The starting design is a nanobody that sits against a bacterial 8-oxo-dGTP diphosphatase, using all three CDRs and a little of its framework. Every structure and outcome here is a computational prediction, and none has been tested by experiment. Residues are numbered sequentially along each chain, without an antibody numbering scheme.

Target sequence: MKQIEVVAAIIRKDDKVFATQRGYGEWKDWWEFPGGKVEPGETPEAALKREIREELSTEISVDTFVCTVDYDYPKFHLTMHCYYCSLLDEALHLNEHEAARWLTLEQLDSVDWLPADLVVVEDIKKGE

Starting nanobody sequence: QVQLVESGGGLVQAGGSLRLSCAASGSSIRYAILGWYRQAPGKQREVVATSLNDDLTFYADSVKGRFTISRDNDKNTVDLQMNNLKPEDTADYYCRARGEIGGRPGGKYWGQGTQVTVSS

Structure prediction before any mutation:
């Protein structure tokens, strides 16, 4: 089975987390934490900063490791390394996503998360 | 492309048990995220239990320890065993399948619902 390694940024602000909605592809309209594939030779932190610059035109600090999610999709295995992050730049721009929301813990169930991201969501809910 | 039909609702005394069943037809739900939701009169629909896959389940705090979600990928069903029922569990219960359905990602389907009434 094909293996894909990604990183995800759980960007926090004022007891909320930043969620983004996919704007294209087979998972269009589904919600995820922003991030992407780790490139050869890249640390997870470097990959996160690069992906957030590309997707959101902003800068983050990578604060705390949260979890690694291993999830089997029908055609590939996903390994996703998740980190709590903070914004270093107030500006945000959605370069590829169709929408975004700042969600409280109580609002996490208000959107349809991609399967792997739902594991992260449930972990966050337990940890407060 | 998938049709979800709930069954097993009814009237039950507080402290009693019910088992809800949801049968899917038209497409396989083997890789789907399966869930049970409920909506009490005058309230918003809330998630009760989720089966992400064969290994991972999640529960609302209000039902944890009392309700058990289970899936049978060969029968194309998802069930909710409800034990130690309370009047507060009175609601319309809905089955939901989403994600990978019939080999296609991104599906979102609801059942029509089944009524559960818990009397004191």
């Amino acid at each position: 089975m094909k293996q894909i390694e990604v990183v995800a940024a759980i960007i926090r602000k004022d007891d909320k987390v930043f969620a983004t909605q996919r704007g294209y592809g087979e998972w269009k309209d589904w919600w995820e934490f922003p991030g992407g594939k780790v490139e050869p030779g890249e640390t997870p932190e470097a990959a996160l900063k690069r992906e957030i610059r590309e997707e959101l035109s902003t800068e983050i600090s990578v604060d705390t490791f949260v979890c690694t999610v291993d999830y089997d999709y029908p055609k590939f295995h996903l390994t996703m390394h998740c980190y709590y992050c903070s914004l270093l730049d107030e500006a945000l721009h959605l370069n590829e996503h169709e929408a975004a929301r700042w969600l409280t813990l109580e609002q996490l169930d208000s959107v349809d998360w991609l399967p792997a991201d739902l594991v992260v969501v449930e972990d966050i809910k337990k940890g407060e | 492309q998938v049709q979800l039909v709930e069954s097993g609702g009814g009237l039950v005394q507080a402290g009693g048990s019910l088992r809800l069943s949801c049968a899917a037809s038209g497409s396989s739900i083997r890789y789907a995220i399966l869930g049970w939701y409920r909506q009490a009169p005058g309230k918003q629909r809330e998630v009760v239990a989720t089966s992400l896959n064969d290994d991972l389940t999640f529960y609302a705090d209000s039902v944890k320890g009392r309700f058990t979600i289970s899936r049978d990928n060969d029968k194309n069903t998802v069930d909710l065993q409800m034990n130690n029922l309370k009047p507060e569990d009175t609601a319309d219960y809905y089955c939901r399948a989403r994600g990978e359905i019939g080999g296609r990602p991104g599906g979102k389907y609801w059942g029509q619902g089944t009524q559960v009434t818990v009397s004191s």

In CDR1, Y31 rests on the target's P74, and I33 on its P115. In CDR2, L52 lies against the target's Y71 and P115, and F58 against its E122. Framework V47 meets the target's D109. CDR3 covers the target's tryptophans: E100 touches W27 and P74, P105 touches E26 and W27, R98 and K108 lean on W30, and the G106 backbone hydrogen-bonds to W30. The binder's R96, R98 and K108 all form salt bridges with the target's D112. Each trial modifies the parent, the best design so far.

Trial 1 makes L52->Y, which is predicted to weaken binding greatly. In the parent, this CDR2 leucine fits against the ring of the target's Y71, on a strand, and against P115, in a helix. The variant has no reliable pose, so its contacts cannot be read. Tyrosine is longer, more rigid and polar at its tip, and may not fit a nonpolar spot that suits leucine.

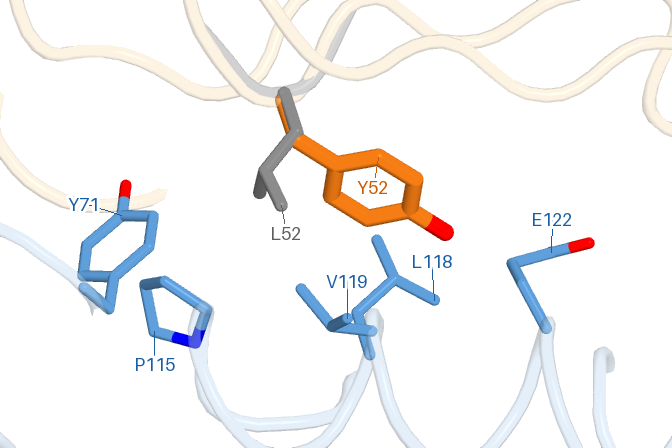
L52->Y laid onto the parent's pose near the target's Y71, P115 and L118, with the old side chain gray, the new one orange and target residues blue. Each close-up shows one of several predicted models, with close polar atoms joined by dashes; the text counts only contacts that most of the models share.

Trial 2 combines L52->V + P105->I + G106->S and is expected to be a much weaker binder. The model cannot place it with confidence. Valine shortens the reach toward the target's Y71 and P115, while the CDR3 substitutions replace the proline beside the target's E26 and W27 and the glycine bonded to its W30. Any of these could be responsible.

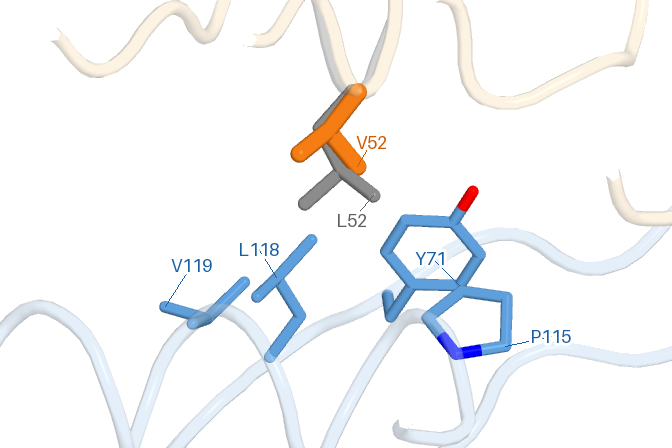
L52->V beside the target's Y71, P115, L118 and V119.

In trial 3, G106->Y is predicted to be very harmful. The parent's glycine brings the CDR3 backbone close enough to hydrogen-bond with the target's W30, whereas the variant finds no dependable pose. Glycine takes up little room and allows backbone angles that other residues resist, so a tyrosine could either crowd the target or distort the loop.

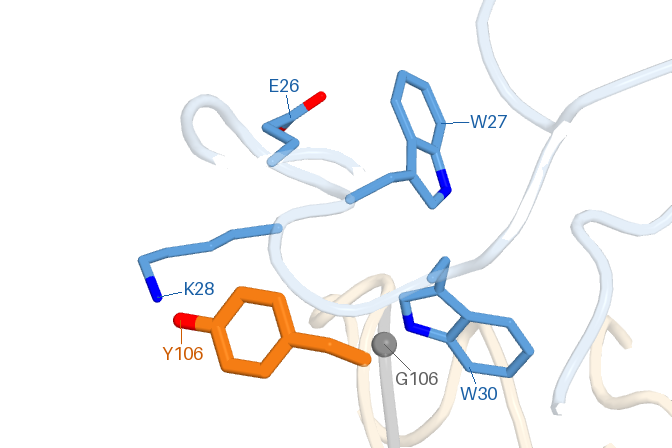
G106->Y with the target's E26, W27, K28 and W30.

Trial 4, I33->Y + F58->G + P105->Y, is predicted to weaken binding severely. The binder's I33 and P105, compact residues against the target's P115 and its E26 and W27 respectively, become large aromatics. Meanwhile the ring that lay on the target's E122 disappears. The placement becomes uncertain, and the effects of added and lost bulk cannot be separated.

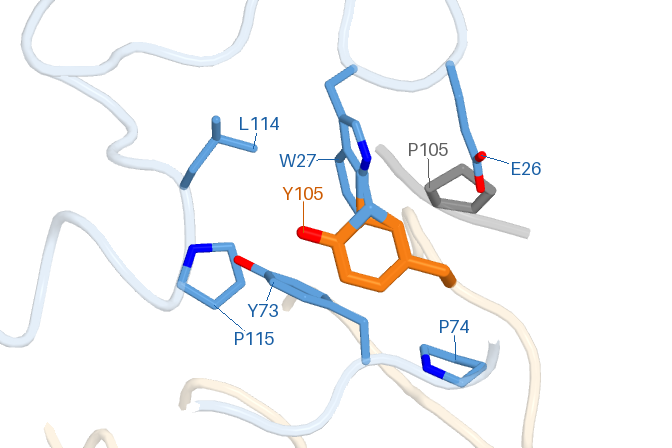
P105->Y with the target's E26, W27, Y73 and P74.

Trial 5 tests R96->S, which is predicted to be harmless, though it brings no gain. The CDR3 arginine forms a salt bridge with the target's D112, and the serine keeps no steady contact. The binder's R98 and K108 also pair with that aspartate in the parent, which may make this bridge redundant. The parent keeps R96.

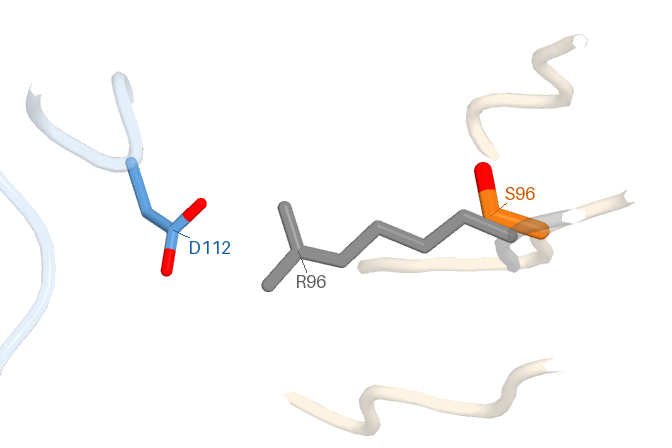
R96->S beside the target's D112.

With N53->D, trial 6 is expected to be a far weaker binder. The CDR2 asparagine only grazes the target's Y71, and the aspartate has no lasting contact, a difference too small to explain the result. One possibility is that a further negative charge, next to the binder's own D54 and D55, is unfavorable against an acidic target.

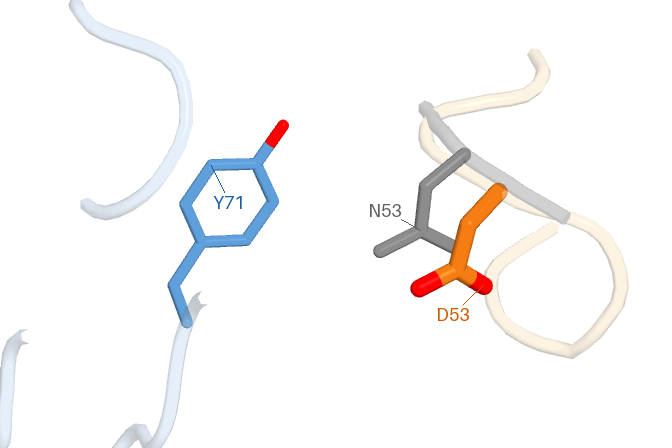
N53->D beside the target's Y71.

Trial 7 brings together I33->V + F58->A + G99->Q, and the set is predicted to weaken binding. The nanobody adopts a different pose. Binder position 33 leaves the target's P115 for Y24 and E96, and position 58 leaves E122 to brush L94 and N95. Position 99, formerly at the edge of the target's W27 and W30, now skims Y24. Trimming two hydrophobic side chains may loosen the original seat, but the added glutamine could also contribute.

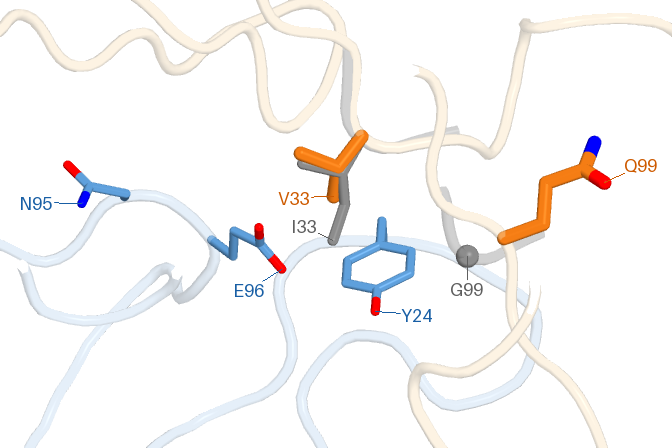
I33->V and G99->Q near the target's Y24, N95 and E96, with the parent laid onto the variant's pose.

For trial 8, N53->D + F58->Q + E100->D is predicted to be strongly harmful. No trustworthy pose emerges. The variant gives up the aromatic ring on the target's E122 and shortens the side chain reaching its W27 and P74. However, N53->D is very damaging alone, so little can be concluded about the other substitutions.

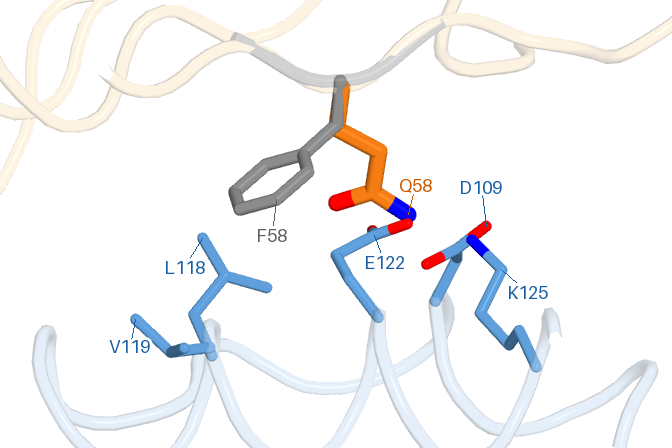
F58->Q laid onto the parent's pose near the target's L118, V119 and E122.

Trial 9 makes F58->Y + R98->Y + G107->I and is expected to be a stronger binder. The binder's Y58 stays against the target's E122, now with a hydroxyl that could suit that polar neighbor. Y98 keeps the contact with the target's W30 but gives up the salt bridge to D112, and I107 touches W30 only lightly, as the glycine did. Elsewhere, the binder's I33 gains contact with the target's L118. An aromatic partner for the tryptophan is a plausible benefit, although no substitution is isolated. All three are carried into the new parent.

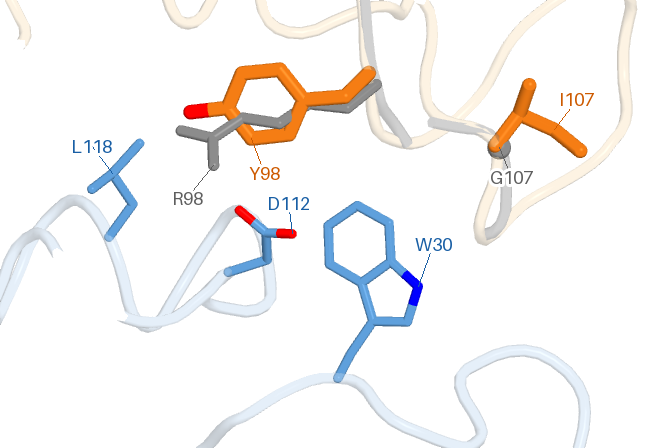
R98->Y and G107->I with the target's W30, D112 and L118.

In trial 10, Y58->L + G99->D + I107->G is predicted to weaken binding sharply. The model no longer settles on a pose. The ring against the target's E122 is removed, an acid appears beside its W27 and W30, and binder position 107 reverts to glycine. The starting design holds its pose with that glycine, so suspicion falls more on the other substitutions, without singling out either.

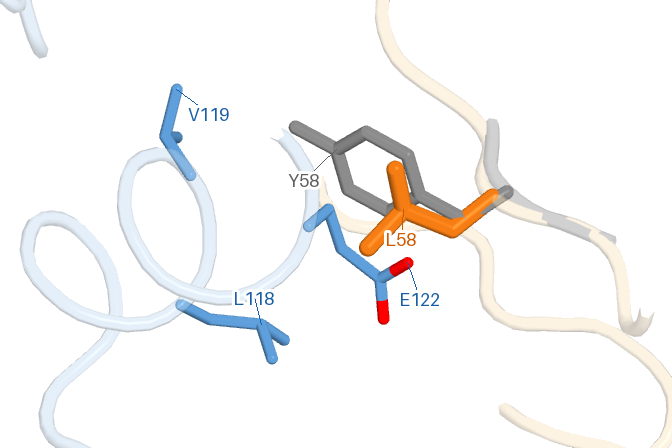
Y58->L laid onto the parent's pose near the target's L118, V119 and E122.

Trial 11, Y58->H + G106->Y + K108->M, is expected to be a much weaker binder. Its position on the target is unresolved. Histidine offers the target's E122 a smaller ring, and methionine cannot reproduce the lysine's salt bridge to D112. The binder's G106, which in this parent only skirts the target's E26, W27 and W30, takes the tyrosine that was damaging in trial 3. That substitution might account for the loss by itself.

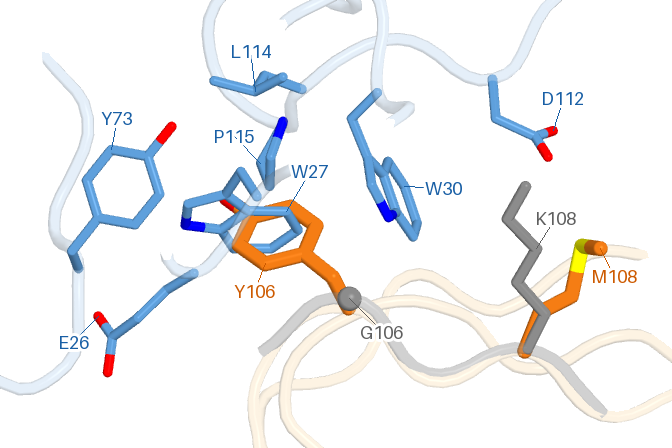
G106->Y and K108->M laid onto the parent's pose near the target's E26, W27, W30 and D112.

Trial 12 introduces L52->K, and it is predicted to be highly harmful. The leucine's contacts with the target's Y71 and P115 give way to an uncertain pose. Although the target is acidic overall, this spot is largely nonpolar, and burying a lysine there would be costly. Together with the tyrosine and valine variants, this suggests a need for both leucine's size and its hydrophobicity.

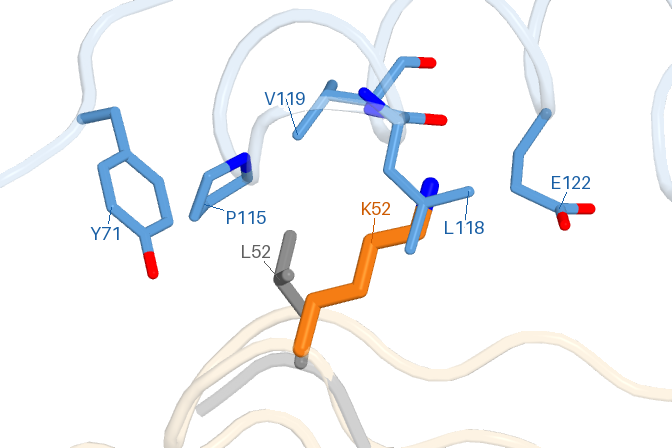
L52->K laid onto the parent's pose near the target's Y71, P115 and E122.

In trial 13, E100->I is predicted to strengthen binding greatly. In the current parent, this CDR3 glutamate contacts only the target's P74, while the isoleucine reaches W27, Y73 and P74. Those aromatic and proline rings make a hydrophobic patch that likely suits a branched hydrocarbon much better than a carboxylate, which must shed water to approach. As the only substitution, it can take the credit, and I100 joins the parent.

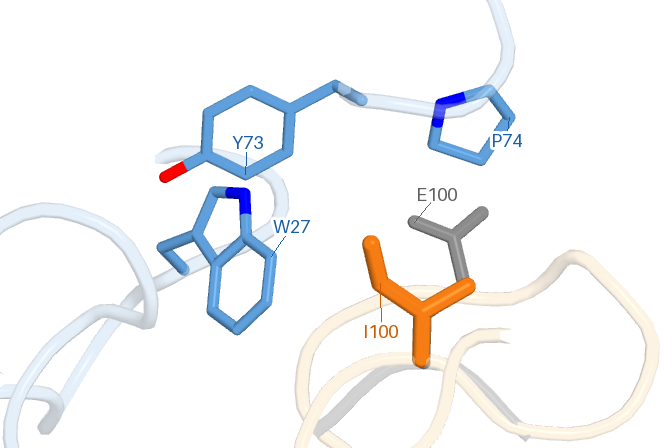
E100->I with the target's W27, Y73 and P74.

Trial 14 combines Y98->W + P105->T + G106->S and is expected to be a far weaker binder. The binder's W98 still lies on the target's W30, and T105 remains against E26 and W27. T105 and S106 each add a hydrogen bond to the target's E26 backbone, and S106 also rests on W30 and hydrogen-bonds to it. These contacts do not explain the loss. Replacing the proline and glycine may strain the loop, or the tryptophan may fit less well, but extra hydrogen bonds evidently do not ensure a better prediction.

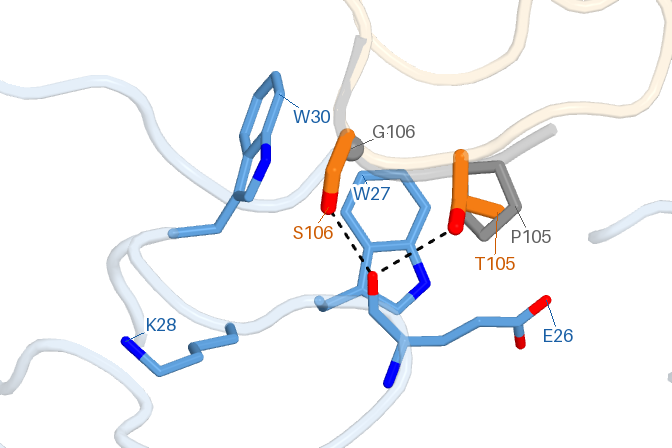
P105->T and G106->S with the target's E26, W27, K28 and W30.

With T50->G + Y58->H + I100->H, trial 15 is predicted to bind much more weakly. No convincing pose is found. The variant removes a CDR2 side chain near the target's L118, shrinks the ring on its E122, and puts a more polar residue into the patch formed by its W27, Y73 and P74. That last change probably undoes the hydrophobic fit, but its share of the loss is unknown.

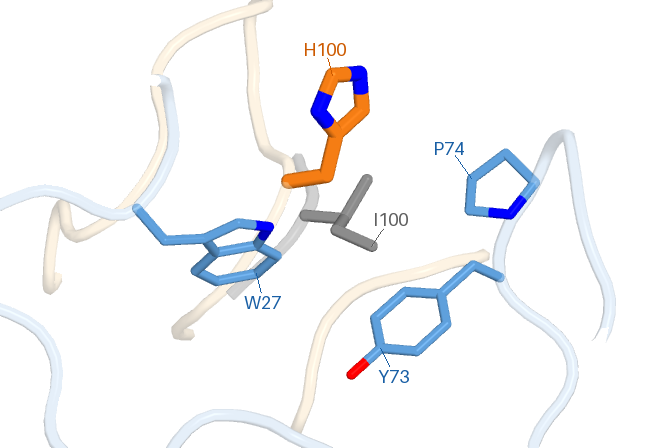
I100->H laid onto the parent's pose near the target's W27, Y73 and P74.

Trial 16 makes T50->A, which is predicted to be very harmful. The threonine has only marginal contact with the target's L118, yet the alanine variant cannot be placed reliably. So slight a contact hardly accounts for this. The branched side chain may instead support the shape of CDR2 and position neighbors such as the binder's L52.

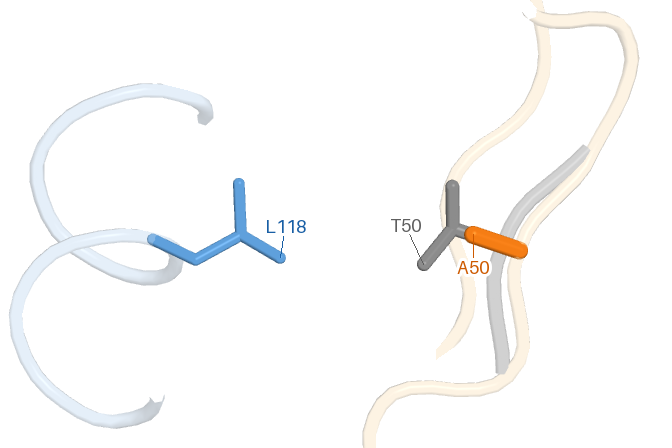
T50->A laid onto the parent's pose beside the target's L118.

In trial 17, T50->S + N53->Y + I107->F is predicted to weaken binding drastically. In the parent these residues lightly touch the target's L118, Y71 and W30, respectively, and the variant has no well-defined pose. Serine keeps threonine's hydroxyl but loses its methyl, which would fit a structural role for the full side chain. Either new aromatic could equally crowd the interface.

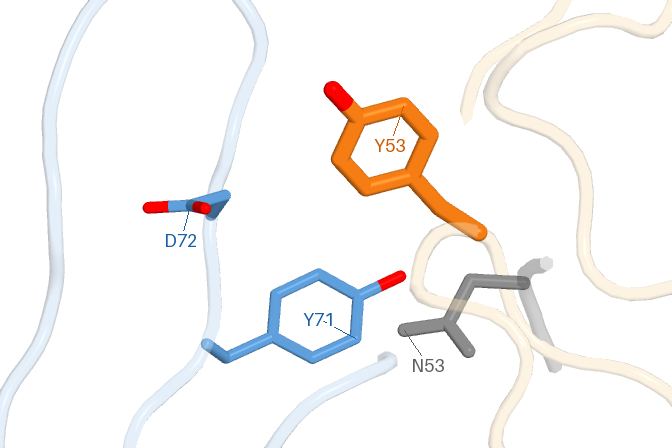
N53->Y beside the target's Y71 and D72.

The best design overall comes from trial 13 and carries F58->Y + R98->Y + E100->I + G107->I. It has a confidently modelled interface and is expected to be a much stronger binder than the starting design.

Final nanobody sequence: QVQLVESGGGLVQAGGSLRLSCAASGSSIRYAILGWYRQAPGKQREVVATSLNDDLTYYADSVKGRFTISRDNDKNTVDLQMNNLKPEDTADYYCRAYGIIGGRPGIKYWGQGTQVTVSS

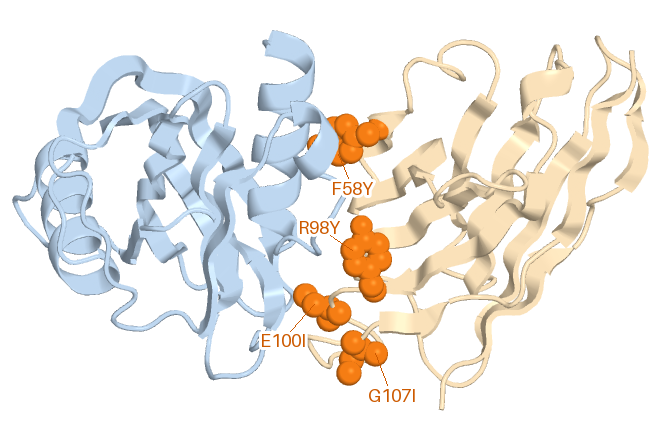
The whole final complex, with the target pale blue, the binder pale orange and the side chains that differ from the start as orange spheres.

Against this target, the predictions favor close-fitting hydrophobic side chains on its aromatic and proline surfaces. The clearest gain is isoleucine at binder position 100, against the target's W27, Y73 and P74, with the binder's Y31 also on P74. The binder's L52 suits the target's Y71 and P115, and its I33 covers P115 and L118. Tyrosines at binder positions 58 and 98 lie on the target's E122 and W30, though their benefit is seen only together with I107. The binder's K108 and R96 supply positive charge to the target's D112, and R96 appears dispensable at least while R98 and K108 are present.

The predictions also favor keeping the binder's T50, N53 and G106, despite their light contacts, and, less certainly, P105. They argue against a large aromatic or a charge at binder position 52, an acid at 53 or 100, bulk at 106, and trading the proline and glycine of CDR3 for extra hydrogen bonds.